Side-chain swaps in an antibody Fv against acylphosphatase

The target is an acylphosphatase from an unclassified Bacteroidota organism: MNSVSRVRIVITGNAQRVGFRHRAFQAAVALGITGKAMYVDQSLVIEAEGNDSDLGMFISWCHKGPAGSVIDNIEVVAIEKLHSKSFDIVSGVLAAKPLVTINV

The starting Fv, numbered sequentially along each chain (H: is heavy, L: is light, and unprefixed residues are the target's): VH: QVQLLQSGAELVRPGSSVKISCKASGYTFTDYDMHWVKQRPGQGLEWIGQIRPANGNTHYNGNFRDKATLTADKSSSTAYMHLSSLTSEDSAVYFCAREDSSSFALDYWGQGTLVTVSA VL: DIQMTQSPASLSVSVGETVTITCRASENIYKLLIWYQQKQGKSPQLLVYAADNLADGVPSRFSGSGSGTQYSLKINSLQSEDFGSYYCQHLLTPPGTFGAGTKLEIK

All structures and outcomes here came from computation, and none was checked by measurement.

The first variant was H:N55Y + H:F104Y + L:Y30F + L:L92S. H:Asn55 had grazed Ala67 and Gly68, H:Phe104 had rested on Met57 and Ser60, L:Tyr30 on Val7 and Ile59, and L:Leu92 on Gly56 and Ile59. Next to the starting design, it was predicted to bind far worse. No reliable pose emerged, and the four swaps could not be separated.

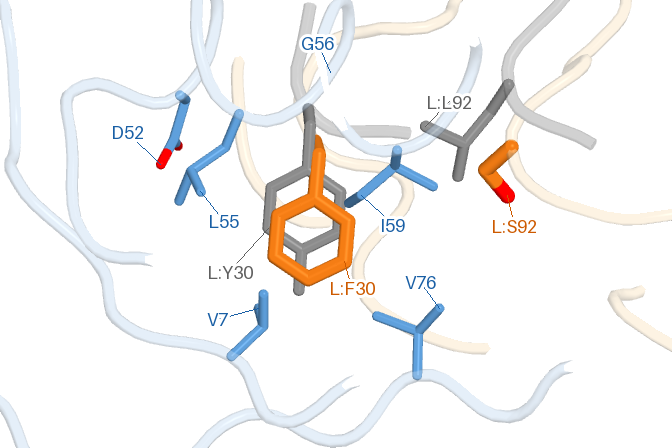
L:Y30F and L:L92S near Val7, Gly56 and Ile59, with old side chains gray, new ones orange and target residues blue. Each close-up shows one of several predicted models, with close polar atoms joined by dashes; the text follows the consensus of the predictions, so the two can differ.

Next came H:F104Y + L:K31S, changing the ring against Met57 and Ser60 and a lysine lying on Asp52 and Ser53. Predicted affinity rose, making this the incumbent. H:Tyr104 kept the ring's contacts and reached Trp61, while L:Ser31 kept both of the lysine's partners. The tyrosine's extra reach may have helped, though either swap could have been responsible.

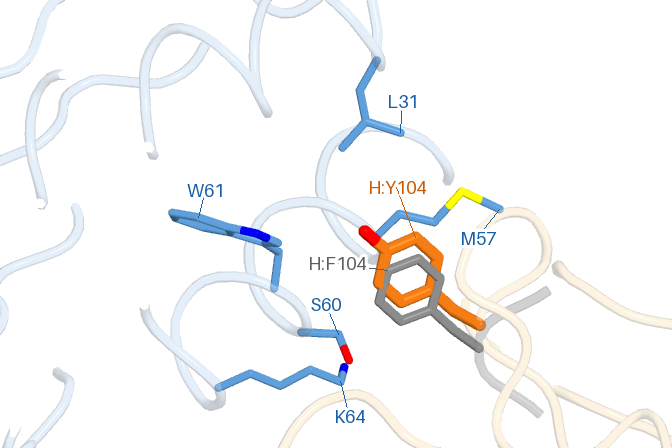
H:F104Y beside Met57, Ser60 and Trp61.

L:Y30F alone removed the hydroxyl from the ring on Val7 and Ile59. My read of the prediction was probably no real difference, so the incumbent stayed. The phenylalanine also touched Leu55 and Gly56, to no evident benefit. The hydroxyl seemed dispensable on this nonpolar patch.

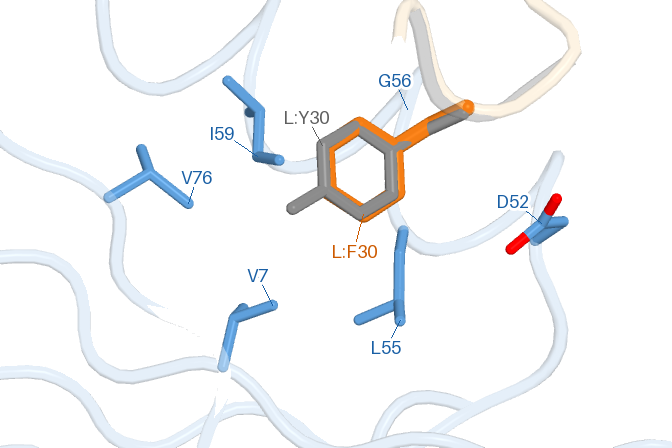
L:Y30F among Val7, Leu55, Gly56 and Ile59.

H:Y104D + L:Y30L replaced two rings, one against Met57, Ser60 and Trp61, the other against Val7 and Ile59. The pair greatly weakened predicted binding and was dropped. The complex could not be modelled with confidence. Putting a carboxylate against methionine and tryptophan was plausibly costly, and leucine may have covered its patch less well.

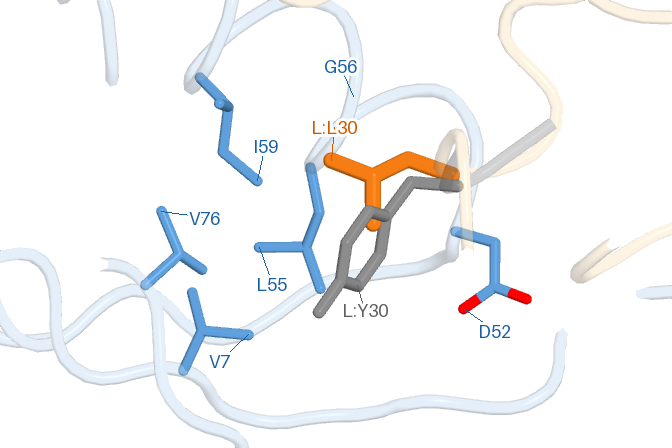
L:Y30L near Val7 and Ile59, with the variant laid onto the earlier pose.

The following variant was H:S103I + L:Y30L + L:S31I + L:L92Y. H:Ser103 had brushed Met57, L:Ser31 had met Asp52 and Ser53, and L:Tyr30 and L:Leu92 had shared Ile59. What it produced was much weaker predicted binding, and the incumbent stood. There was no trustworthy pose to inspect, but three enlarged side chains may have crowded the target's helix.

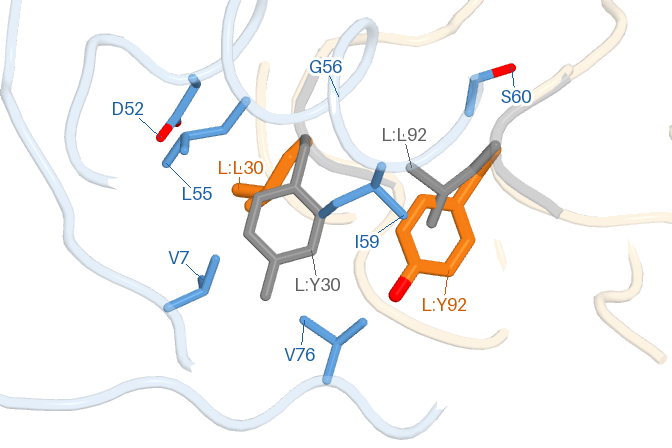
L:Y30L and L:L92Y around Gly56 and Ile59, superimposed on the earlier pose.

H:Q50R + H:E99R changed a glutamine that skimmed Lys64 and the glutamate that formed a salt bridge with it. Against the incumbent, this variant was predicted to bind worse and was set aside. The pose shifted, H:Arg50 found no stable partner and H:Arg99 only grazed His63. H:Arg52 also lost its hydrogen bond to the Gly65 backbone. Two cations in place of a salt bridge probably repelled Lys64.

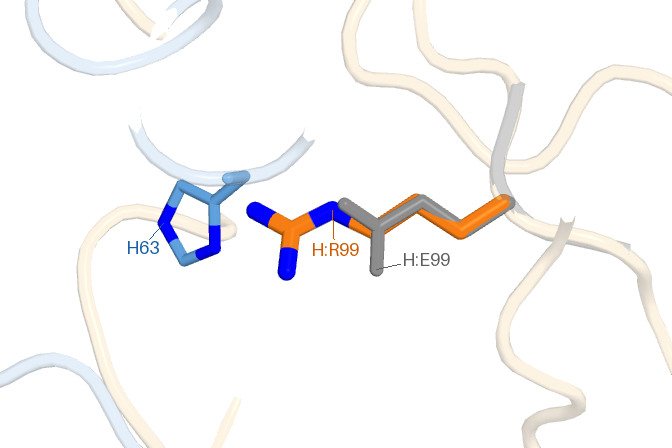
H:E99R near His63, with the old binder laid onto the new pose.

Then came H:R52H + H:N55F + L:L32I + L:L91F. H:Arg52 had lain along Lys64 and hydrogen-bonded to the Gly65 backbone, and H:Asn55 had touched Ala67. L:Leu32 had covered Gly56 and Met57, and the L:Leu91 backbone had bonded to Ser60. Predicted affinity fell, so none was kept. Three positions retained their partners, but H:His52 made no lasting contact, and H:Asp33 came off Lys64. Histidine was perhaps too short to reach the target loop, though the other swaps may have contributed.

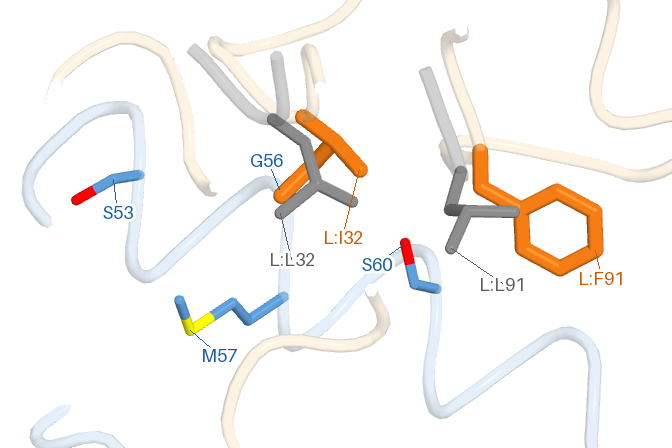
L:L32I and L:L91F near Gly56, Met57 and Ser60.

H:D33Y + H:Y104V + L:A50Y + L:L91H altered the aspartate against Lys64, the ring on Met57, Ser60 and Trp61, an alanine just reaching Ser53 and Met57, and the leucine whose backbone bonded to Ser60. I read the prediction as a probable loss in affinity, leaving the incumbent in place. In a shifted pose, H:Tyr33 bonded to the His63 backbone, and L:Tyr50 met Met57 and bonded to Ser60. However, H:Val104 kept only Ser60, L:His91 merely brushed His63, and both the Lys64 salt bridge and the Gly65 hydrogen bond vanished. The new contacts apparently could not repay those losses.

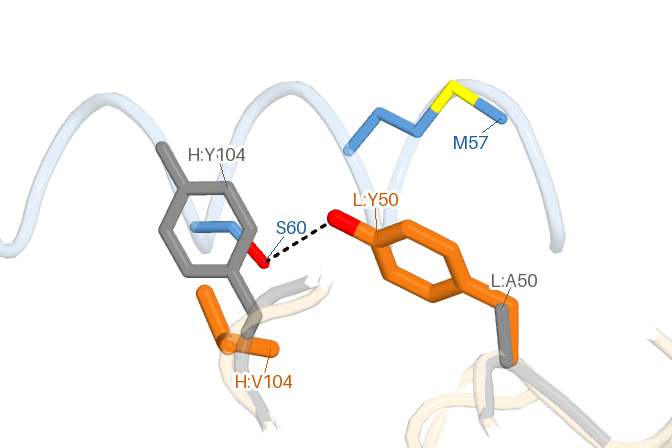
H:Y104V and L:A50Y by Met57 and Ser60, with the old binder placed on the new pose.

L:A50Y was then tried alone, enlarging the alanine at the edge of Ser53 and Met57. It sharply weakened predicted binding and was discarded. No convincing pose was found. The ring probably lacked room, having fitted before only in a shifted complex with a smaller residue at H:104.

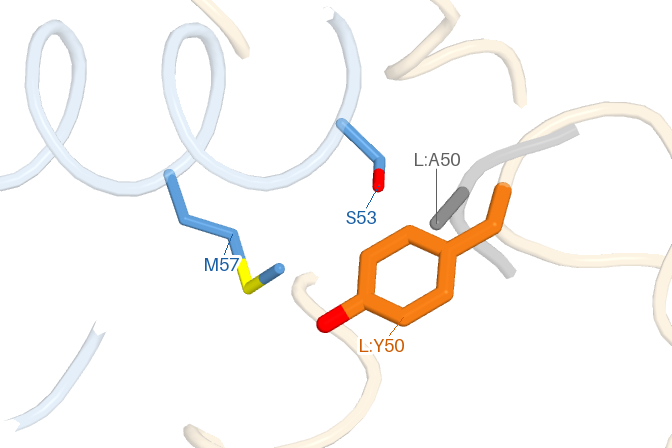
L:A50Y next to Ser53 and Met57.

In H:N55F + L:Y30K + L:L91S + L:T93L, the outgoing residues had touched, respectively, Ala67, the Val7 and Ile59 patch, Ser60 and His63, the last two through hydrogen bonds. The result was far weaker predicted binding, and the incumbent remained. Without a dependable pose I could only suspect the lysine, a charge placed on nonpolar surface.

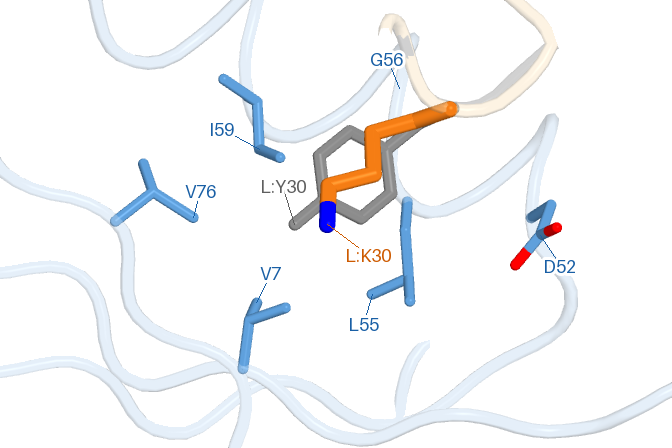
L:Y30K near Val7 and Ile59, overlaid on the earlier pose.

L:T93R replaced the threonine that lay against His63 and hydrogen-bonded to it. This variant was predicted to bind better than the incumbent and took its place. The arginine stayed on His63 without the hydrogen bond, and L:Tyr30 gained Gly56. Meanwhile H:Asp33 left Lys64, and H:Arg52 sat close to that like charge. The contacts did not readily explain the gain, though a long side chain may cover histidine well.

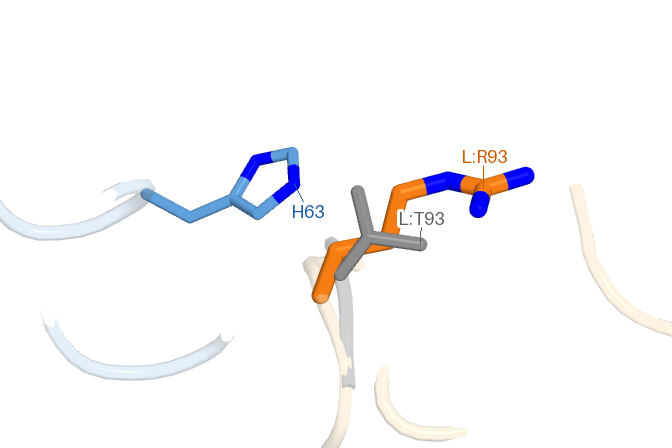
L:T93R against His63.

H:Y104F + L:L32I changed the tyrosine, by then touching Met57 and Ser60, and the leucine on Gly56 and Met57. Predicted affinity dropped, and both swaps were left behind. Each new residue kept the same partners, and H:Arg52 even gained a bond to the Lys64 backbone, so the contacts offered no explanation. The lost hydroxyl or isoleucine's different branching could have mattered.

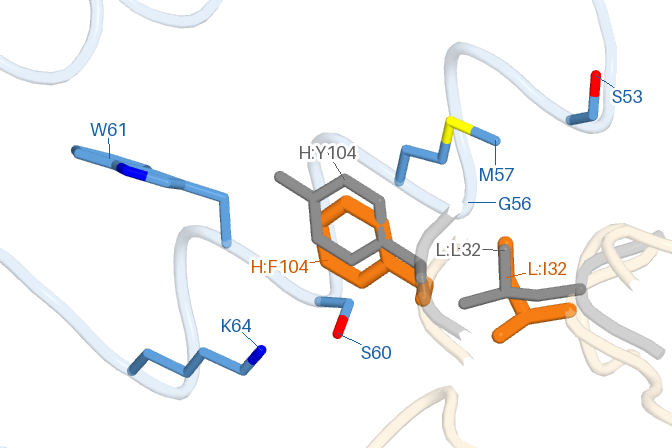
H:Y104F and L:L32I near Gly56, Met57 and Ser60.

L:L92S alone shortened the leucine on Gly56 and Ile59. The prediction pointed to a large loss in affinity, so the leucine stayed. Serine only skimmed Ile59, Ser60 and His63. A new salt bridge from H:Asp33 to Lys64 and a hydrogen bond from L:Ser31 to Asp52 did not compensate. Leucine likely filled the space over a glycine, which has no side chain, and its loss may also have sunk the first variant.

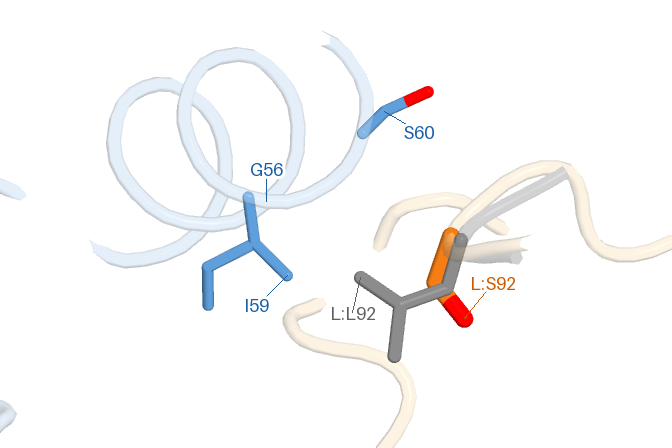
L:L92S beside Gly56, Ile59 and Ser60.

Next was H:A54E + H:N55D + H:S102K + L:Y30F. H:Ala54 had made no consistent contact, H:Asn55 had grazed Ala67 and Gly68, H:Ser102 had brushed Met57, and L:Tyr30 had covered Val7, Gly56 and Ile59. The set improved predicted binding and became the incumbent. H:Asp55 hydrogen-bonded to the Gly68 backbone, while H:Arg52 traded its side-chain approach to Lys64 for a bond to that residue's backbone. H:Glu54 and H:Lys102 made only glancing contact, and L:Phe30 kept the tyrosine's partners. Since L:Y30F had been neutral earlier, the heavy-chain swaps were the likelier source, perhaps through a carboxylate accepting a bond from an exposed backbone amide.

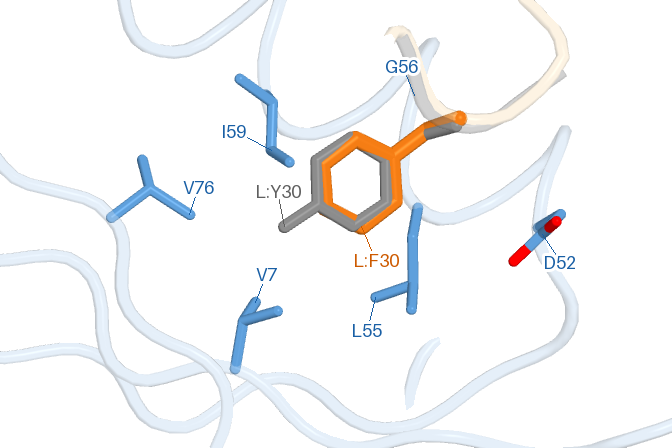
L:Y30F against Val7, Gly56 and Ile59.

L:L92D put aspartate in place of the leucine on Gly56 and Ile59. It gave much weaker predicted binding and was not kept. No credible pose remained. Like serine, aspartate presumably forfeited the nonpolar packing, and it also brought a charge that would be costly to bury.

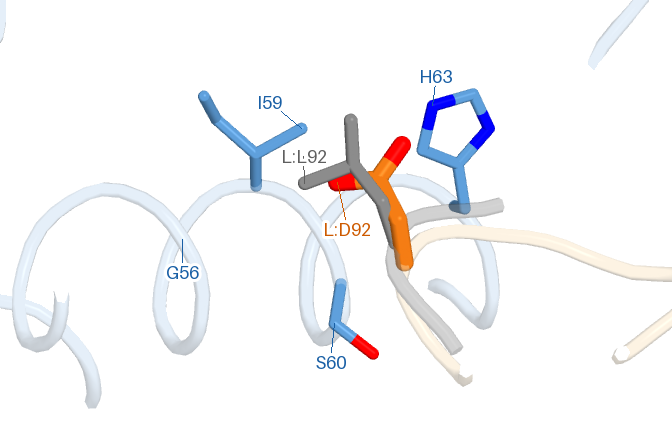
L:L92D near Gly56, Ile59, Ser60 and His63.

The best design carried H:A54E + H:N55D + H:S102K + H:F104Y + L:Y30F + L:K31S + L:T93R. It had a confidently modelled interface and was predicted to bind far better than the start: VH: QVQLLQSGAELVRPGSSVKISCKASGYTFTDYDMHWVKQRPGQGLEWIGQIRPEDGNTHYNGNFRDKATLTADKSSSTAYMHLSSLTSEDSAVYFCAREDSKSYALDYWGQGTLVTVSA VL: DIQMTQSPASLSVSVGETVTITCRASENIFSLLIWYQQKQGKSPQLLVYAADNLADGVPSRFSGSGSGTQYSLKINSLQSEDFGSYYCQHLLRPPGTFGAGTKLEIK

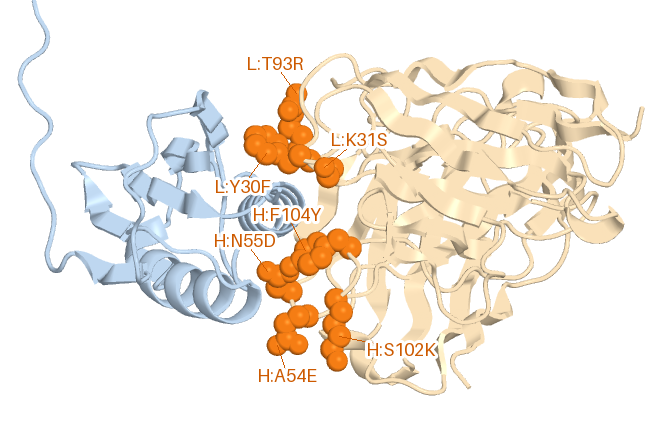
The final complex, target pale blue and binder pale orange, with side chains that differ from the start as orange spheres.

On the target's helix, the predictions favored nonpolar cover. That meant leucine at L:92 over Gly56 and Ile59, either phenylalanine or tyrosine at L:30 over Val7 and Ile59, and arginine at L:93 beside L:Pro94 on His63. Tyrosine at H:104 and leucine at L:32 were favored around Met57, although neither was tested alone, and L:91 held Ser60 through its backbone.

At the helix's end and the following loop, they favored polar partners: H:Glu99 for Lys64, H:Arg52 for the backbone from Lys64 to Pro66, and H:Asp55 for the Gly68 backbone. The clearest things to avoid were serine or aspartate at L:92 and tyrosine at L:50. Combined swaps also argued against arginines at H:50 and H:99, and against giving up the rings at L:30 and H:104.